Interviewer: The target is a YdhG-like domain-containing protein from Nonomuraea: MEDQAAALLATCSPEICTLAGAARNFLRRLLPDAQEEVDEPARLIAYTYQPGTYKGLIVAIALHQAHINLMFARGADLLTQDPTALLEGTGKKARHVKISTESRLSDPDLAALVSAASVLTASR

The starting minibinder is: MEIKTYEDLKKALEEKGEKPEEIVKILENSKSPEIQFVVDKAKFLLEDGNPKGAIASLLDFFKR

The predicted pose of the binder on its target:
Amino acid sequence: MEDQAAALLATCSPEICTLAGAARNFLRRLLPDAQEEVDEPARLIAYTYQPGTYKGLIVAIALHQAHINLMFARGADLLTQDPTALLEGTGKKARHVKISTESRLSDPDLAALVSAASVLTASR
Amino acid sequence: MEIKTYEDLKKALEEKGEKPEEIVKILENSKSPEIQFVVDKAKFLLEDGNPKGAIASLLDFFKR
């Protein structure tokens, strides 16, 4: 079985490969029923209940040179479930959480936000 | 201005200085579900701070 996410991560610096790999493990643990969808040109590793749709998109890892973003497709609808204000941005639908270190993945508020995004997306 | 083909998109990008947010403005009122999806994905990538990815996504859609 071809691992497209691993292939994309291999194009990153060692620091980002490690950080994004940890984020991948984090999301796969929290979202065991979601499909992983890789978009190499967009540098995304997405987690979705309905591939090829925005409606089914829960969250994605977006790869940057010095950090990653966890991109929440319906982040604007999650603000009331984000009491520590982890979500950033001004988009009408999408919001993001900037992650520069692995320790951010241990924040229970982040895990709760991912779970809320999953519930919101599944109730569609 | 209407964007219906890959060539239309390339021309619009050149005229708009390779700014995908301007392409989104042209396309966002479309009734086509496929165009609505690519618009939502472009906006998603713009929120990520990835305009090159947004352009790539738009170009890939219209190549078909």

All structures and binding changes here are computed predictions, not observations.

Does changing the binder's Glu47 to Asp, Asp48 to Glu and Lys63 to Arg reduce binding?

Designer: Yes, predicted binding falls sharply. The binder shifts, and the shorter Asp47 loses the hydrogen bonds to target Gly91 and His96. Glu48 still bonds to target His64 and Asn69 but leaves Met71. Position 63 makes no lasting contact either way.

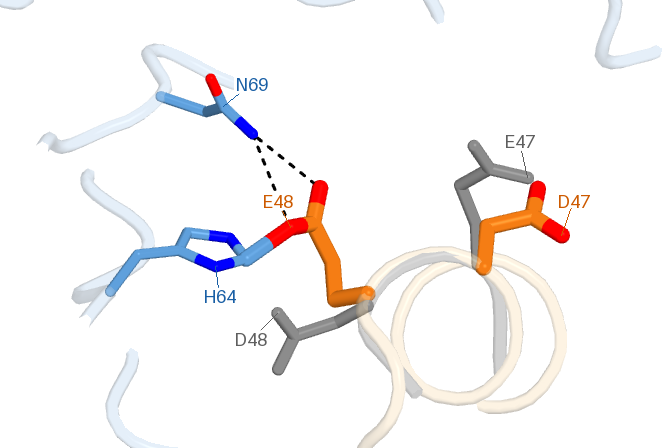
Asp48 to Glu and Glu47 to Asp, with old side chains gray, new ones orange, and target His64 and Asn69 blue. Each close-up shows one of several predicted models, with close polar atoms joined by dashes; the description keeps to bonds found in a majority of the models.

Interviewer: If we changed Asp40 to Glu, Leu45 to Phe and Asp48 to Phe, would binding suffer?

Designer: Yes, predicted binding would suffer badly. Leu45 originally rests against target Ala42 and Leu44, while Asp48 supplies hydrogen bonds. Two rings may crowd that area, but the mutant has no reliable placement to inspect.

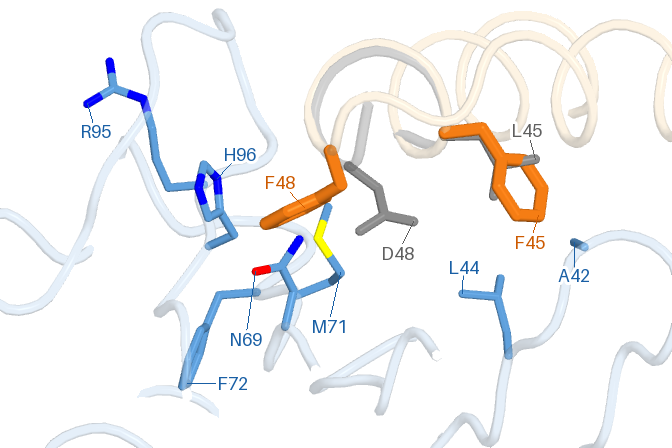
Asp48 to Phe and Leu45 to Phe, overlaid on the earlier pose near target Ala42, Leu44 and Met71.

Interviewer: Do Phe37 to Ala and Gly53 to Ala hurt binding?

Designer: No, they are predicted to help, making this the best design so far. Ala37 gives up the ring's contacts with target Gly52, Thr53 and Tyr54, while Ala53 settles against target Ala42, which glycine only grazed. Alanine may also steady the binder's fourth helix, though neither edit can be credited alone.

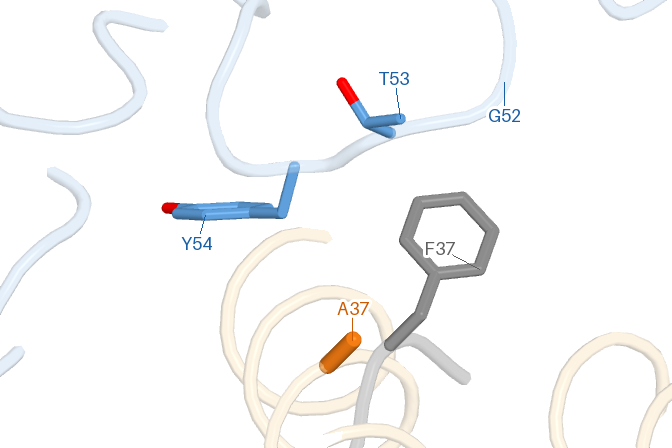
Phe37 to Ala beside target Gly52, Thr53 and Tyr54.

Interviewer: Building on that, do Asp48 to Ala and Asp60 to Gly reduce binding?

Designer: Yes, greatly, in the prediction, and no convincing complex forms. Alanine cannot replace Asp48's side-chain hydrogen bonding around target His64 and Asn69. Binder Asp60 has no stable contact, but glycine there could loosen its helix.

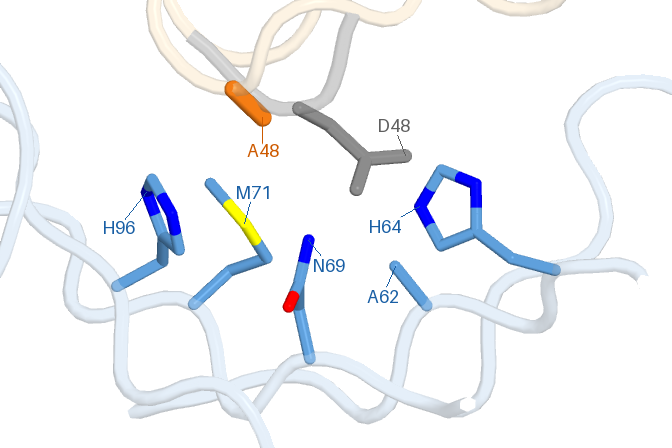
Asp48 to Ala near target His64, Asn69 and Met71.

Interviewer: Would binding suffer with Asp40 to Glu and Asn50 to Glu?

Designer: Yes, modelled binding would drop steeply. Glu40 keeps the salt bridge to target Lys93, and the binder's loop residue 50 trades a hydrogen bond with target Ala42's backbone for one with His64. The binder shifts and its Phe44 leaves target Tyr54, Leu57 and Ala73, which may explain the loss.

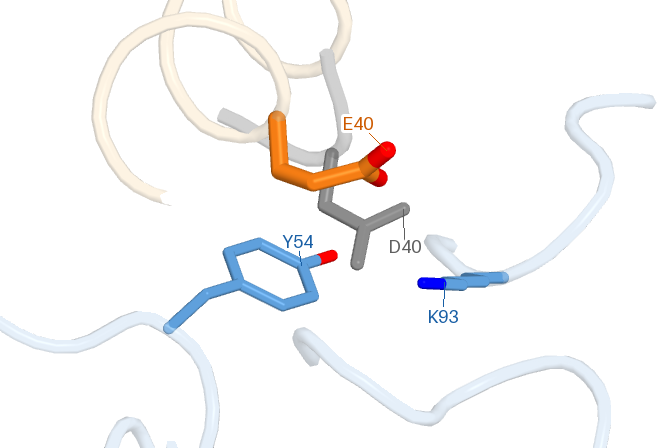
Asp40 to Glu beside target Tyr54 and Lys93.

Interviewer: Do Glu47 to Ile and Asp48 to Leu hurt?

Designer: Yes, they badly hurt predicted binding, leaving the placement uncertain. These hydrophobic side chains cannot reproduce the acids' hydrogen bonds to target Gly91, His96, His64 and Asn69, so this patch seems to want polar partners.

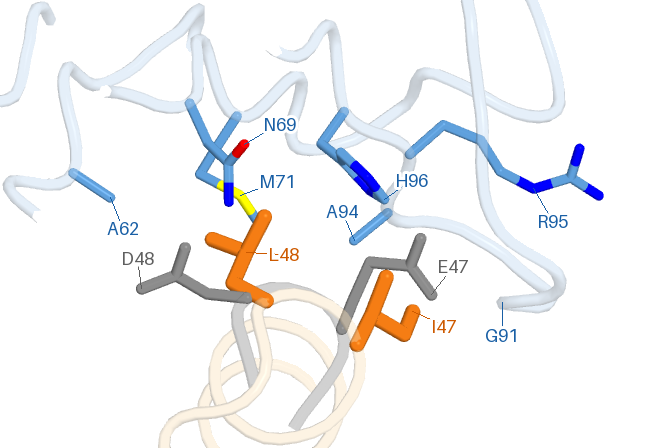
Glu47 to Ile and Asp48 to Leu, overlaid on the earlier pose near target Asn69, Met71 and His96.

Interviewer: Do Phe44 to Asp and Lys63 to Asn reduce binding?

Designer: Yes, computed binding is far weaker, with no dependable arrangement. From the binder's third helix, Phe44 nestles among target Leu44, Tyr54, Leu57, Met71, Ala73 and Ala94. Burying a charge there is probably costly, whereas binder Lys63 has no regular partner to lose.

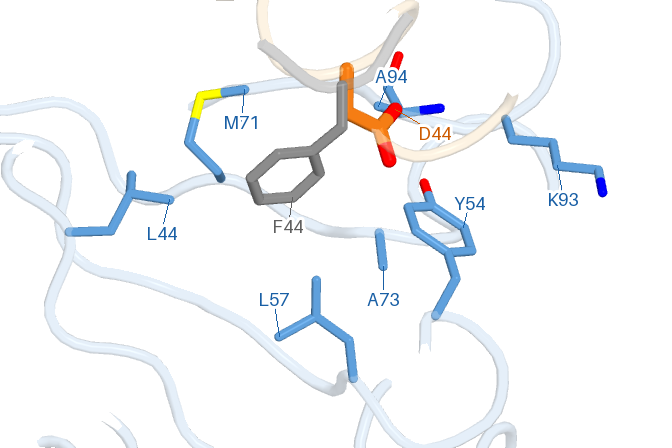
Phe44 to Asp, overlaid on the earlier pose among target Tyr54, Leu57 and Met71.

Interviewer: If we changed Lys41 to Arg, Glu47 to Asp and Asn50 to Glu, would binding suffer?

Designer: No, predicted binding would actually improve, and this becomes the best design so far. In a shifted pose, Arg41 keeps the salt bridge to target Asp39, adds one to Glu37 and leans on Leu44. Asp47 hydrogen-bonds to the target's loop backbone at Lys92, Lys93 and Ala94, and Glu50 to target His64. Both acid edits appeared in much poorer mutants, so their value apparently depends on the accompanying edits.

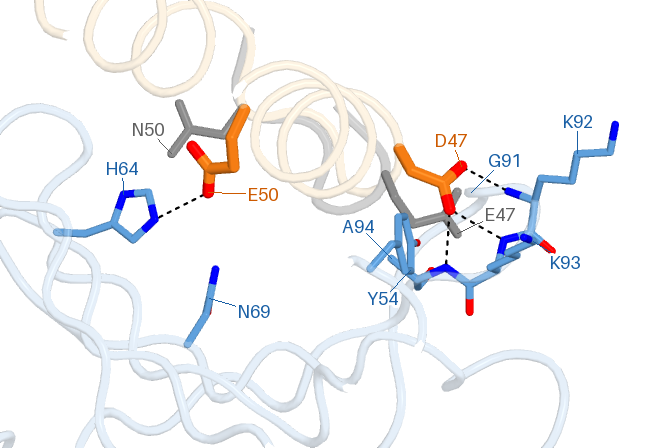
Glu47 to Asp and Asn50 to Glu near target His64, Lys92, Lys93 and Ala94, with the old binder superimposed.

Interviewer: From there, do Arg41 to Tyr, Asp47 to Glu and Ala53 to Arg hurt?

Designer: Yes, predicted binding is much worse, and no clear pose emerges. Tyrosine cannot form Arg41's salt bridges, glutamate may overreach the target loop, and arginine adds bulk beside target Ala42.

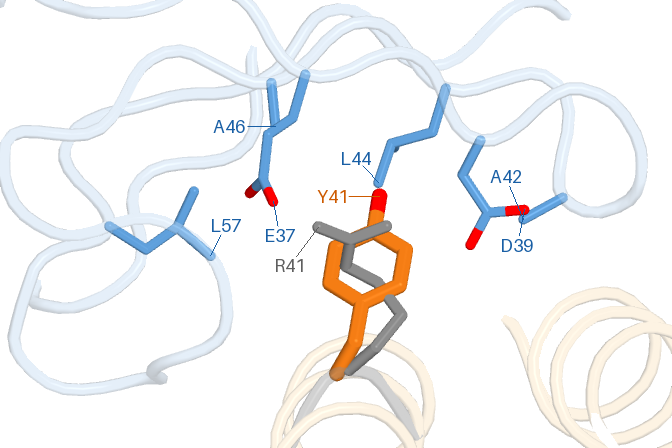
Arg41 to Tyr, overlaid on the earlier pose near target Glu37 and Asp39.

Interviewer: Do Arg41 to Lys, Leu45 to Gly and Asp48 to Glu reduce binding?

Designer: Yes, a large loss is predicted, without a trustworthy complex. Glycine removes Leu45's packing against target Leu44 and Met71 and may weaken the helix. Binder Asp48 now bonds to target His96, where a longer acid may fit poorly.

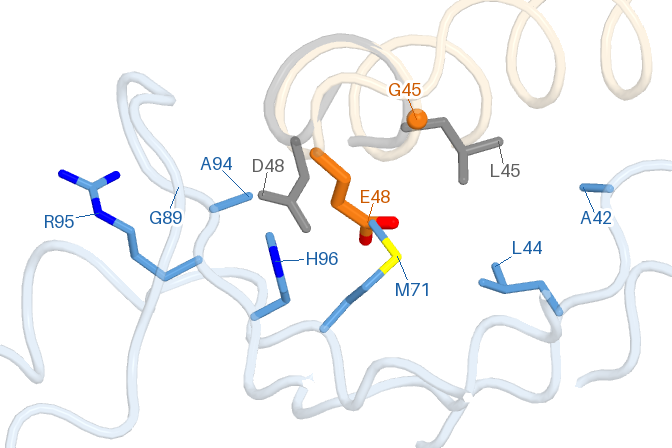
Asp48 to Glu and Leu45 to Gly, overlaid on the earlier pose near target Leu44, Met71 and His96.

Interviewer: Would binding suffer with Glu50 to Leu, Ala53 to Arg and Asp60 to Leu?

Designer: Yes, it is expected to suffer heavily. Leu50 loses the hydrogen bond to target His64. Arg53 gains bonds to that histidine and the target backbone, but approaches target Arg43, so repulsion may offset them. Leu60 retains the contact with target Pro41.

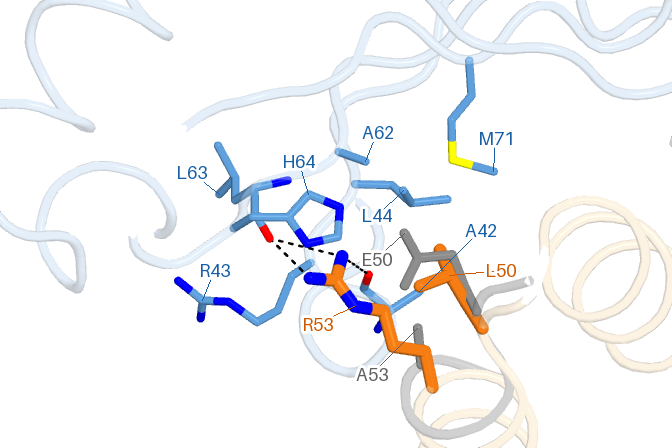
Ala53 to Arg and Glu50 to Leu near target Ala42, Arg43 and His64.

Interviewer: Do Asp40 to Glu, Asp48 to Asn and Ser57 to His hurt?

Designer: Yes, modelled binding is far poorer. Glu40 and His57 preserve hydrogen bonds to target Tyr54 and Asp39, respectively, but Asn48 loses target Arg95 and His96. Asparagine is close to aspartate in size, which suggests that the carboxylate matters.

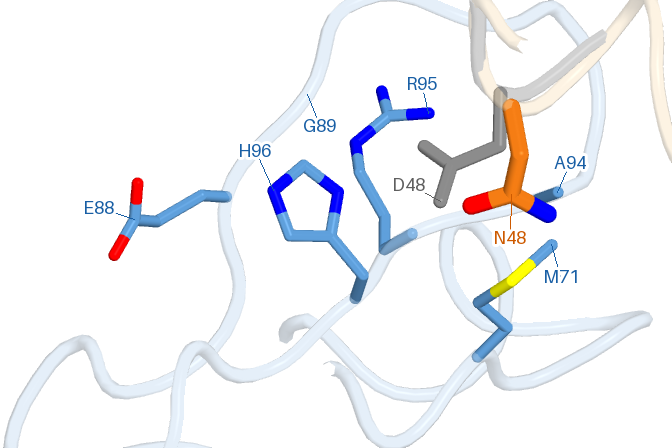
Asp48 to Asn near target Met71, Arg95 and His96.

Interviewer: Do Ala56 to Val and Ser57 to Thr reduce binding?

Designer: Yes, the predicted reduction is large. Val56 loses target Pro41, Thr57 loses the hydrogen bond to target Asp39, and the binder moves. Both new side chains branch near the backbone, which may suit this closely fitted helix poorly.

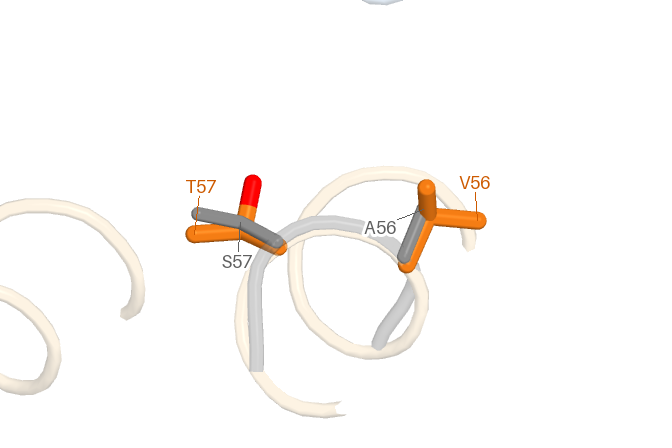
Ser57 to Thr and Ala56 to Val, with the old binder superimposed on the new pose.

Interviewer: If we changed Glu2 to Lys and Asp40 to Glu, would binding suffer?

Designer: No, predicted binding would hold about steady. Binder position 2 has no persistent contact, and Glu40 still bonds to the backbone of target Tyr54, so either acid seems acceptable. Neither edit is carried forward.

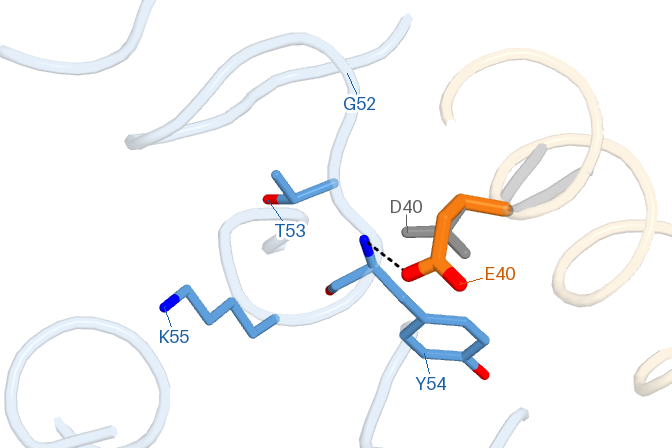
Asp40 to Glu beside target Thr53 and Tyr54.

Interviewer: Do Asp48 to Ser and Glu50 to Asp hurt?

Designer: Yes, they severely hurt computed binding. Ser48 loses the bond to target His96 and only brushes Met71 and Ala94, while Asp50 loses target His64 and Met71. Both may simply be too short.

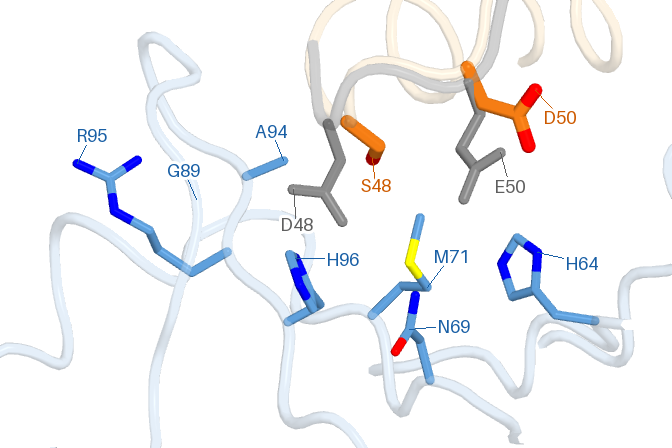
Asp48 to Ser and Glu50 to Asp near target His64, Met71 and His96.

Interviewer: Do Asp47 to Pro, Ala53 to Leu and Ala56 to Tyr reduce binding?

Designer: Yes, predicted binding plunges, and the pose is unresolved. Proline removes the acid that grips the target loop and tends to disrupt helices. The larger residues may also crowd target Ala42 and Pro41.

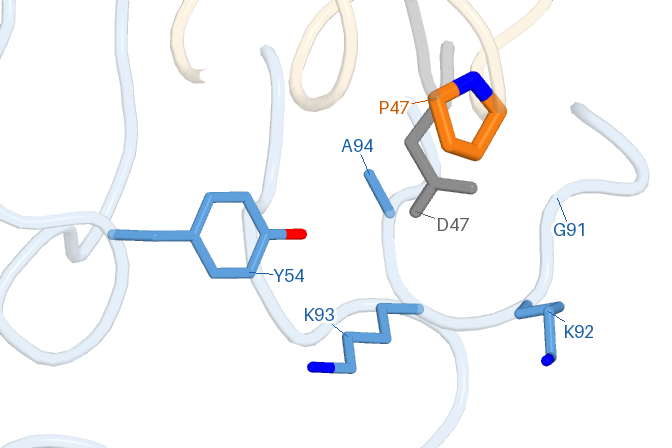
Asp47 to Pro, overlaid on the earlier pose near target Lys92, Lys93 and Ala94.

Interviewer: Would binding suffer with Lys43 to Phe, Phe44 to Tyr and Asp48 to Trp?

Designer: Yes, greatly, according to the prediction, which finds no secure fit. Binder Lys43 normally lies against target Tyr54. Besides altering that contact, the mutant could push a hydroxyl into the hydrophobic patch and a bulky ring into the small acid's place.

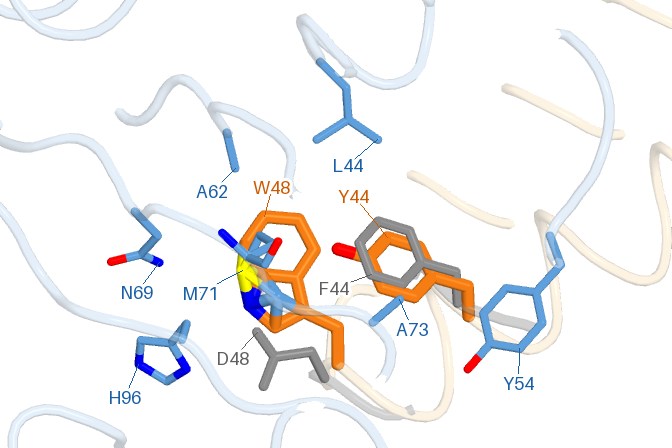
Asp48 to Trp and Phe44 to Tyr near target Tyr54, Met71 and His96.

Interviewer: Do Phe44 to Leu, Glu50 to Tyr and Ser57 to Tyr hurt?

Designer: Yes, expected binding is much weaker. Leucine may underfill the ring's space, and the tyrosines may disrupt bonds to target His64 and Asp39. Without a credible pose, the contacts cannot settle the cause.

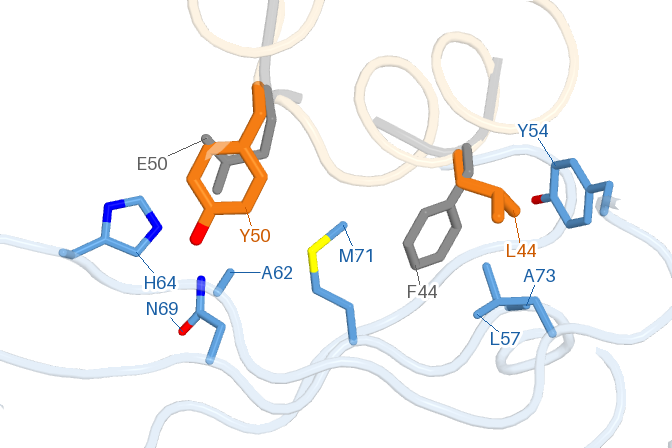
Phe44 to Leu and Glu50 to Tyr, overlaid on the earlier pose near target Leu57, His64 and Met71.

Interviewer: Do Asp48 to Glu and Asp60 to Val reduce binding?

Designer: Yes, predicted binding falls a long way, and the docking is doubtful. Keeping the charge beside target His96 may not be enough if the length changes, although valine also replaces a residue that touches target Pro41.

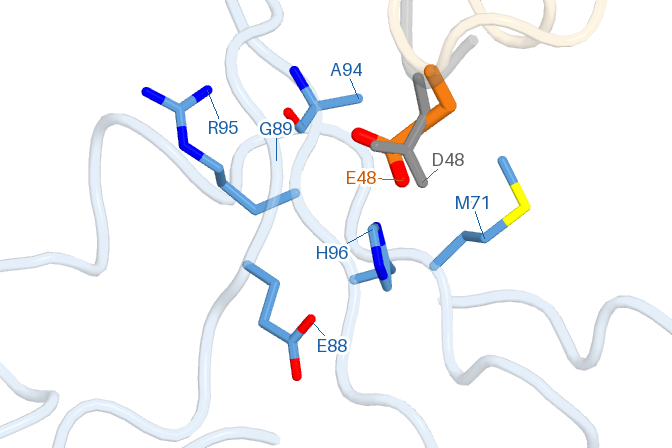
Asp48 to Glu near target Met71, Arg95 and His96.

Interviewer: Which design is best overall?

Designer: The one combining Phe37 to Ala, Gly53 to Ala, Lys41 to Arg, Glu47 to Asp and Asn50 to Glu. It has a confidently modelled interface and far better predicted binding than the start: MEIKTYEDLKKALEEKGEKPEEIVKILENSKSPEIQAVVDRAKFLLDDGEPKAAIASLLDFFKR

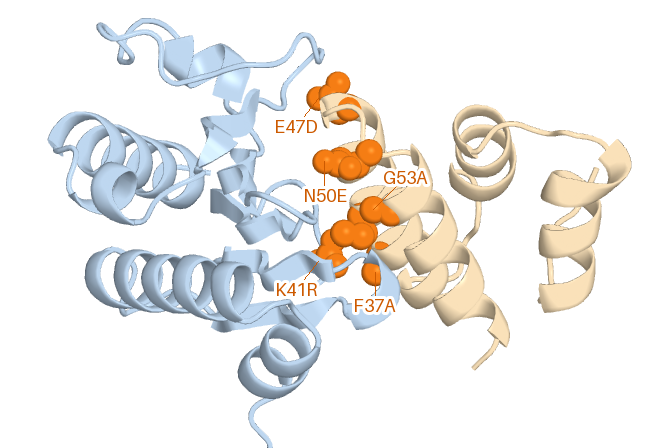
The final complex, with the target pale blue, the binder pale orange and the changed side chains as orange spheres.

Interviewer: What does this target want from a binder?

Designer: The predictions favor a hydrophobic center on the third helix, with Phe44 against target Tyr54, Leu57 and Met71, and Leu45 alongside. Around it they favor polar groups of suitable reach: Arg41 for target Glu37 and Asp39, Asp47 for the target backbone from Lys92 to Ala94, Asp48 for target His96, and Glu50 for target His64. Binder position 40 accepts either acid. On the fourth helix, small Ala53, Ala56 and Ser57 suit target Ala42, Pro41 and Asp39.

Because the edits come in groups, these individual preferences are inferences. Still, the predictions argue against replacing the binder's Phe44, enlarging those small fourth-helix residues, or exchanging its Asp48, even for glutamate or asparagine.